Antibody variants against a DUF1499 domain-containing protein

The antibody Fv described here covers a serine-rich loop, the hydrophobic stretch that follows it, and neighbouring strands and loops on a DUF1499 domain-containing protein from Gammaproteobacteria. All structures and binding outcomes below are predicted, not measured.

Target sequence: MGILAGRRPKYLGARDGKLAPCSWKPNCVSSQSEGRHFIKPMQFNYEPSVAWAKLKAILGSMPGVNIVANDGFYLHAECSSSVLGFVDDLELLLIPEEKICHIRSAARLGLSDLGVNRKRANFIRQRFDQ

Starting Fv: VH: QVQLQQSGPRLVRPSQTLSLTCAISGDSVSGKMIAISWIRQSPSRGLEWLGRTLIGGGIANYYAVSVKSRITVNPDTSRNQFTLQLNSVTPEDTALYYCARTALDAETDKYSFYWGQGTLVTVSS VL: QSALTQPASVSGSPGQSITISCTGTSSEVRKGYGVSWYQQHPDKAPKVLLYDDSKRPSGVSSRFSGSKSGNTASLTISGLQAEDQADYHCSSRLRPDLDVFGGGTKLTVL

Here is the predicted structure of the unmutated complex.
């Protein structure tokens, strides 16, 4: 039994090829948003299953990133540290026919994440593009 | 220099409410994500985390399951004070109570850590 | 609910290296949000030695190092010194509302 704060947002998940939108708060980045929340998705030109395995390996190498759901080409990870306690939700959604993996990274609480979610998403994309 | 000053009664009778305050001075909250934690220590149970207040674009409190029904932390961010209240105490709540501050400076990615010196609270009749 | 297991005591001589283990379940050690280590001298508050398994705060000597293998985290103290005599605690966070501590290890420097 895990009480993941008892507060895992219900809006997480993929619906009709889309992740949840970001709110107005500067604590969320998404490849499916516009404006200040936007971040580039991961793009690839090889087999989707290979891209997906690479993404899972990248996440497995990152301290404080715990995959809590992994179903098909959708993944949800919770991101935190051993000494603070803020939890960010990281979601990946790979669309095989488009050869794109969408990403959403958002703080669970608070108004501003001070850029942490953008840094995380950029790090993942940079590692993926190597 | 960040300092944590703890205050509160040192003797509390069974069934009463234990109330402790952690006052923090020298703290800059701008550009930081902050956790204020309460931890207690006893010979029989060692260190035990009780709760945490997160400050960073908002405020959230989390409480340990073992005390969740009896505990409240009241943040007063304007005075940079955090008050722990533990209701319906028993002698098993006798412990050395600490408050602690952890901060992440998002710009430098550096953590800082500060602890109060502790308040020994005895619960007895 | 699981607790982290540490040896009750360890000892070493000045100049030697010692290792303190912290063993738990996969969710407590291998998969959690990382292990932290604390040093506590008599009548003093704990001090953070390591966080996120192996990271040192500013001001902590490089003689303190951390590692993790399977369900066991380890604190290693190299070049043991008399002032290292203290209690050492490990901890892990499994959820925002669940932190667990080991029972502590008393280090004696002989």
């Amino acid at each position: 039994m895990g009480i993941l704060a008892g507060r895992r947002p219900k809006y997480l998940g993929a619906r009709d090829g889309k992740l949840a939108p970001c709110s107005w708060k500067p604590n969320c980045v998404s490849s499916q948003s516009e404006g200040r929340h936007f971040i580039k998705p991961m793009q690839f030109n090889y087999e989707p299953s290979v891209a997906w395995a690479k993404l899972k390996a990248i996440l497995g190498s990152m301290p404080g990133v715990n995959i809590v759901a992994n179903d098909g080409f959708y993944l949800h990870a919770e991101c935190s540290s051993s000494v603070l306690g803020f939890v960010d939700d990281l979601e990946l959604l790979l669309i095989p026919e488009e050869k794109i993996c969408h990403i959403r990274s958002a703080a669970r609480l608070g108004l501003s994440d001070l850029g942490v979610n953008r840094k995380r998403a950029n790090f993942i994309r940079q590692r993926f593009d190597q | 220099q960040v300092q944590l000053q703890q205050s509160g009664p040192r003797l509390v009778r069974p069934s009463q409410t234990l109330s402790l305050t952690c006052a923090i001075s020298g703290d800059s909250v701008s550009g930081k994500m902050i956790a204020i934690s309460w931890i207690r220590q006893s010979p029989s149970r060692g260190l035990e985390w009780l709760g945490r207040t997160l400050i960073g674009g908002g405020i959230a409190n989390y409480y340990a399951v073992s005390v969740k029904s009896r505990i409240t932390v009241n943040p007063d961010t304007s005075r940079n004070q955090f008050t722990l209240q533990l209701n319906s105490v028993t002698p098993e709540d006798t412990a050395l109570y600490y408050c602690a501050r952890t901060a992440l400076d998002a710009e430098t990615d550096k953590y800082s850590f500060y602890w109060g010196q502790g308040t020994l609270v005895t619960v007895s009749s | 609910q699981s607790a982290l297991t540490q040896p009750a005591s360890v000892s070493g001589s000045p100049g030697q290296s010692i290792t303190i283990s912290c063993t738990g379940t996969s969710s407590e050690v291998r998969k959690g949000y990382g292990v932290s280590w604390y040093q506590q001298h008599p009548d003093k508050a704990p001090k953070v030695l390591l966080y996120d398994d192996s990271k040192r705060p500013s001001g902590v000597s490089s003689r303190f190092s951390g590692s993790k293998s399977g369900n066991t985290a380890s604190l290693t103290i190299s070049g043991l010194q008399a002032e290292d005599q203290a209690d050492y605690h490990c901890s892990s966070r499994l959820r925002p509302d669940l932190d667990v501590f080991g029972g502590g290890t008393k280090l004696t420097v002989l």

Numbering is sequential along each chain, with no antibody scheme applied. Each variant is compared with the baseline, the best design so far.

The first variant combines heavy-chain T102I and light-chain R95S, and computed binding stays about level. Isoleucine in CDR-H3 rests against target Val83 and Leu84 as threonine does, and neither residue at light-chain 95 holds a steady contact. The starting design remains the baseline.

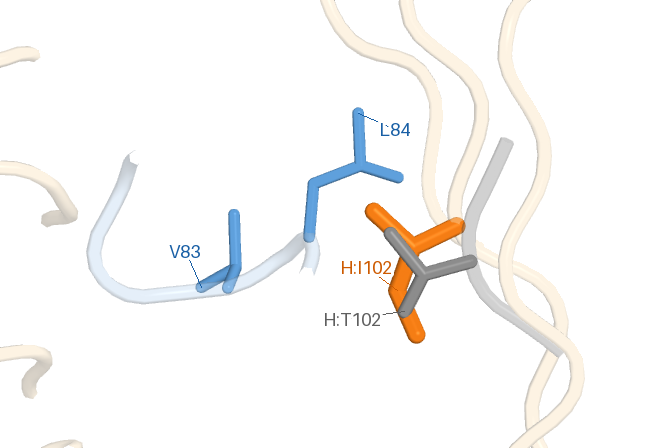
Heavy-chain T102I beside target Val83 and Leu84, with the old side chain gray, the new one orange and target residues blue. Dashes in these pictures mark polar contacts in a single prediction; the text follows the consensus of the predictions, so the two can differ.

With heavy-chain I34Y and light-chain Y33N, computed binding goes up. In CDR-L1, tyrosine reaches target Asn66 and Glu78, whereas asparagine hydrogen-bonds to the backbone of target Ser80 and Ser81 in a shifted pose. A short amide may suit this polar loop, though the substitutions are not tested separately. Heavy-chain 34 only grazes the target either way. Both substitutions enter the baseline.

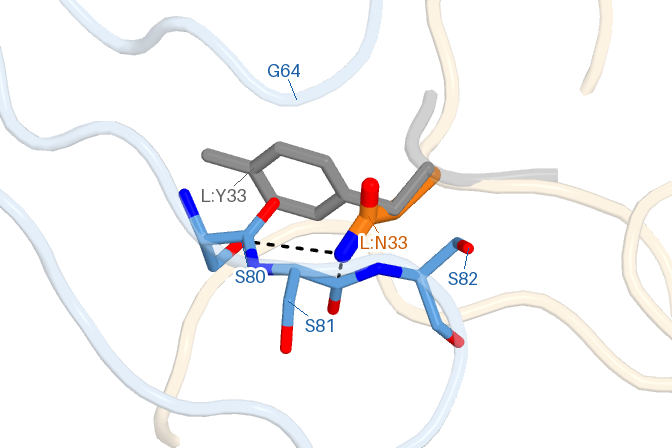
Light-chain Y33N near target Ser80, Ser81 and Ser82, with the old binder laid onto the new pose.

Heavy-chain Y34T with I59G comes out behind in the prediction. Position 34 stays marginal, but glycine in CDR-H2 removes the side chain lying against target Ile3. Lost packing or a looser loop could be responsible.

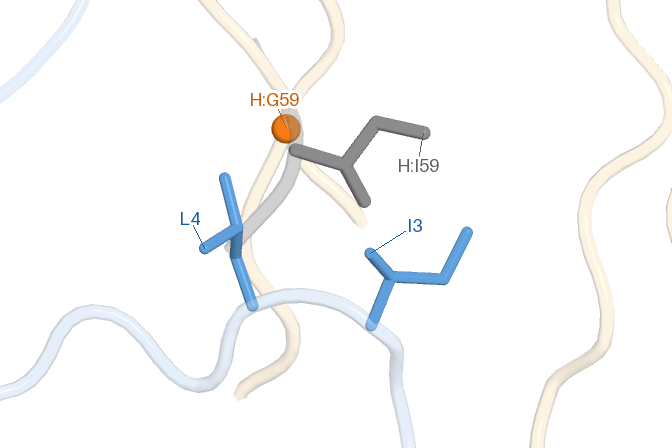
Heavy-chain I59G beside target Ile3 and Leu4.

Heavy-chain G57D with light-chain G32L is far superior by the score. Where glycine only brushes target Gly110, the CDR-H2 aspartate hydrogen-bonds to that residue's backbone and forms a salt bridge with target Lys25. Light-chain Leu32 hardly reaches the target, so the charge pair is the likelier contributor. Both substitutions are carried forward.

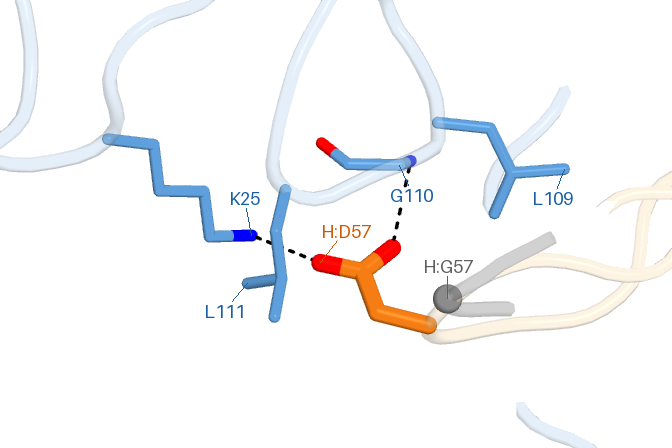
Heavy-chain G57D among target Lys25, Leu109, Gly110 and Leu111.

Heavy-chain D57N, A60Y and Y111N together send computed binding sharply down. The complex cannot be modelled reliably, leaving no new contacts to read. Plausible costs are the loss of the charge facing target Lys25, crowding near target Ala5 and Gly6, and removal of the ring covering target Val83 and Leu84.

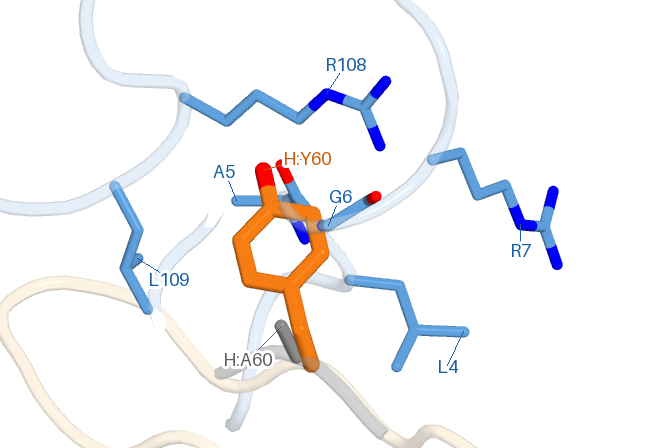
Heavy-chain A60Y near target Ala5, Gly6 and Leu109, with the variant laid onto the earlier design's pose.

The variant carrying light-chain K31S, N33I and R93A comes out far behind in the prediction. Serine gives up lysine's contacts with target Ser61 and Pro63. Isoleucine and alanine lack the polar groups with which asparagine and the CDR-L3 arginine engage the backbone from target Ser80 to Ser82, probably leaving that loop short of partners.

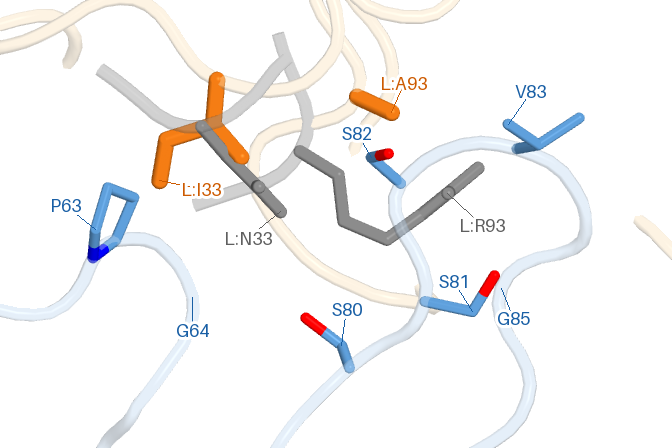
Light-chain R93A and N33I around target Pro63, Gly64 and Ser80 to Val83.

Light-chain G34A, R93Q and L94I give a design that is inferior by the score. Alanine meets target Ser82, and isoleucine makes little contact. Glutamine bonds to the backbone of target Val83, replacing arginine's bonds to Ser81 and Ser82, which suggests that a shorter, neutral side chain cannot cover the same ground.

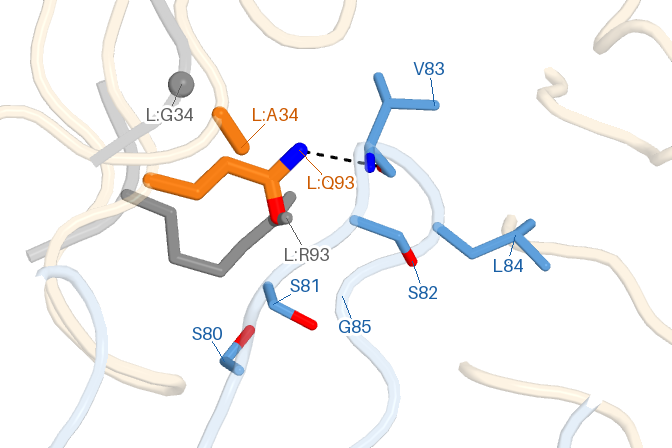
Light-chain R93Q and G34A along target Ser80 to Gly85.

Computed binding goes down with heavy-chain D57V and light-chain L94T. Valine lies against target Gly110 and Leu111 but forfeits the salt bridge and hydrogen bond of aspartate. Neither this packing nor a new bond from the threonine's backbone to target Asn66 appears to compensate.

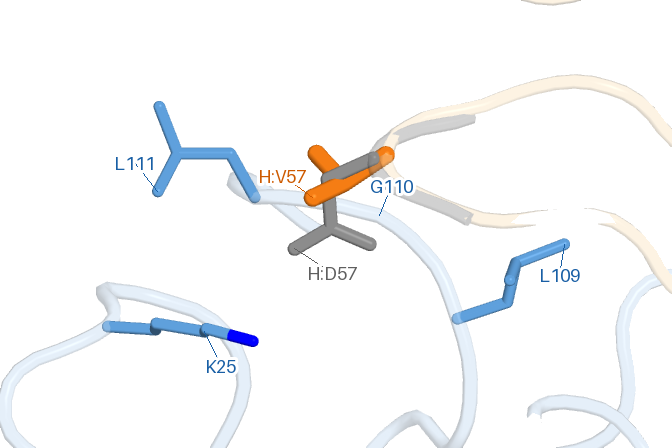
Heavy-chain D57V among target Lys25, Gly110 and Leu111.

Heavy-chain M33K, Y34I and D109K together come out ahead in the prediction. In CDR-H1, Lys33 keeps methionine's contact with target Phe86 and adds a hydrogen bond to the backbone of target Ser112, so a long chain with a polar tip seems to serve both. Heavy-chain Ile34, the starting residue, remains peripheral, while its neighbour Ala35 regains contact with target Leu84. Heavy-chain 109 has no stable contact before or after. All three substitutions join the baseline.

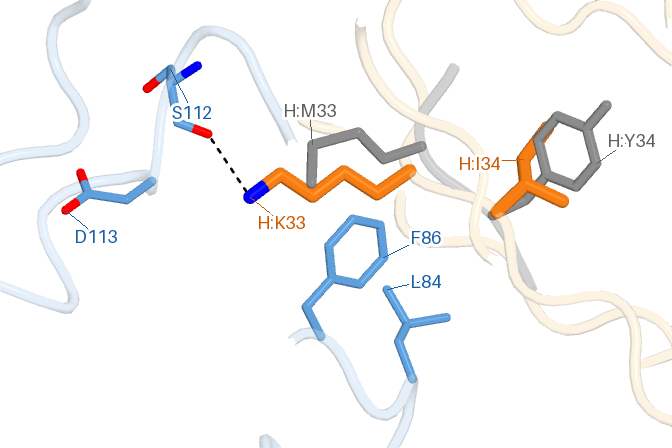
Heavy-chain M33K and Y34I near target Leu84, Phe86 and Ser112.

Pairing heavy-chain R52N with G56I brings computed binding down. Isoleucine adds packing against target Phe86, Leu109 and Gly110, but asparagine loses arginine's hold on target Gly85. Heavy-chain Asp57 and light-chain Arg93 also lose bonds to the target backbone, and these losses may outweigh the added hydrophobic contact.

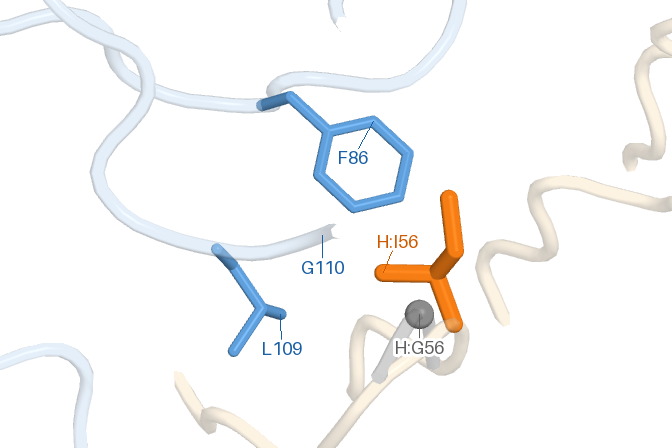
Heavy-chain G56I beside target Phe86, Leu109 and Gly110.

Heavy-chain G58Y with L104F is inferior by the score. Tyrosine reaches target Leu4, Leu109 and the backbone of Arg108, while the CDR-H3 phenylalanine contacts target Leu114 instead of Leu84. The cost may lie in that move, or in the lost bond between heavy-chain Asp57 and target Gly110.

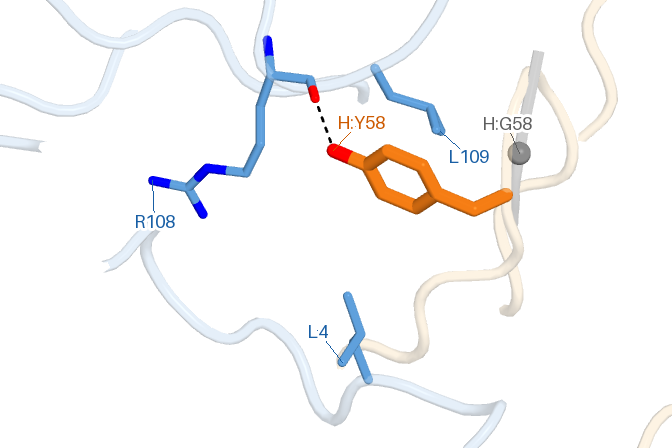
Heavy-chain G58Y beside target Leu4, Arg108 and Leu109.

With heavy-chain I34Q and G56V, the design falls behind in the prediction. Glutamine scarcely meets the target, while valine settles against target Phe86, Leu109 and Gly110. The adjacent heavy-chain Asp57 trades its salt bridge and its bond to target Gly110 for a bond to Leu111, probably a poor exchange.

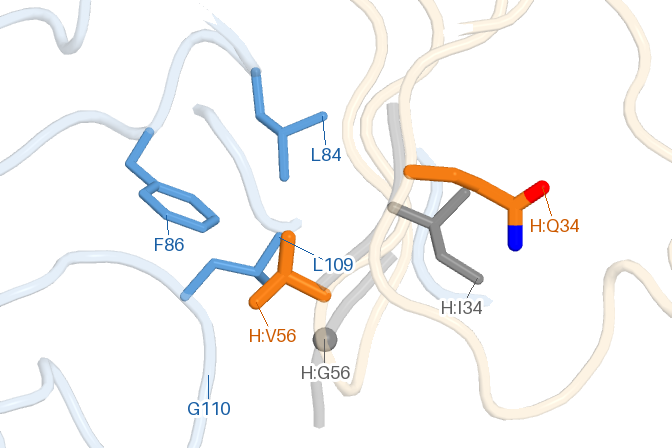
Heavy-chain G56V and I34Q near target Leu84, Phe86, Leu109 and Gly110.

Heavy-chain Y111R plus light-chain N33L takes computed binding down. Arginine keeps tyrosine's contact with target Val83 but not Leu84, and brings a charge to a hydrophobic patch. Leucine touches more of the target than asparagine does, including Pro63 and Gly64, but its side chain cannot hydrogen-bond. Either substitution could be responsible.

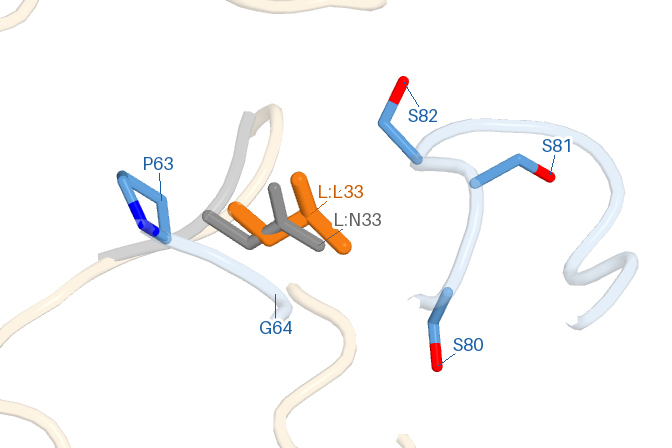
Light-chain N33L among target Pro63, Gly64 and Ser80 to Ser82.

Heavy-chain G56V with light-chain G34N is inferior by the score. Valine again meets target Phe86, Leu109 and Gly110, and asparagine bonds to the backbone of target Ser81 and Ser82. These added contacts do not explain the result; the glycines may permit loop shapes that larger residues resist.

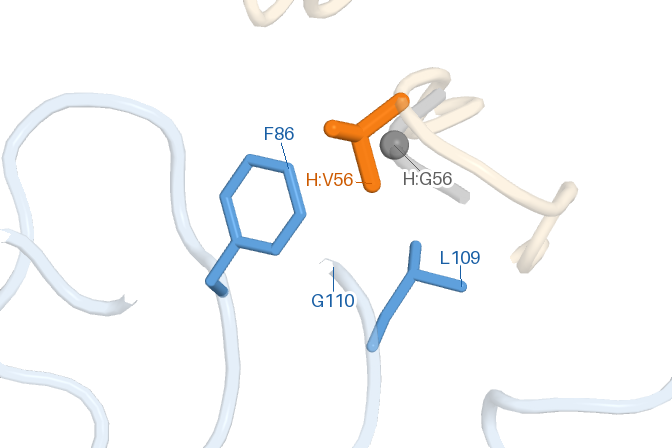
Heavy-chain G56V beside target Phe86, Leu109 and Gly110.

The best design overall is the baseline set by heavy-chain M33K, Y34I and D109K, which comes out far ahead of the start in the prediction. Its net substitutions are heavy-chain M33K, G57D and D109K, and light-chain G32L and Y33N.

Final Fv: VH: QVQLQQSGPRLVRPSQTLSLTCAISGDSVSGKKIAISWIRQSPSRGLEWLGRTLIGDGIANYYAVSVKSRITVNPDTSRNQFTLQLNSVTPEDTALYYCARTALDAETKKYSFYWGQGTLVTVSS VL: QSALTQPASVSGSPGQSITISCTGTSSEVRKLNGVSWYQQHPDKAPKVLLYDDSKRPSGVSSRFSGSKSGNTASLTISGLQAEDQADYHCSSRLRPDLDVFGGGTKLTVL

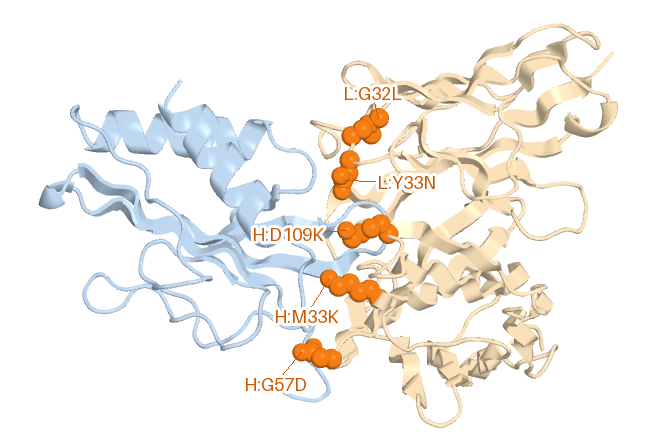
The whole final complex, with the target pale blue, the binder pale orange and side chains that differ from the start as orange spheres.

The predictions favor a hydrophobic centre flanked by well-placed polar groups. Heavy-chain Leu104, Tyr111 and Phe113, with light-chain Tyr51, supply nonpolar and aromatic cover for target Val83 and Leu84. On one flank, the preferred residues are an acid at heavy-chain 57 for target Lys25, and long hydrogen-bond donors at heavy-chain 33 and 52 for the target backbone at Ser112 and Gly85. On the other, the target's serine loop is best served by a small amide at light-chain 33 and arginine at light-chain 93.

Because substitutions come in groups, each preference is an inference. The predictions argue against removing the acid, placing hydrophobic residues at those two light-chain positions, or enlarging the glycines at heavy-chain 56 and 58 and light-chain 34. Extra packing that costs an existing salt bridge or backbone hydrogen bond repeatedly accompanies lower computed binding.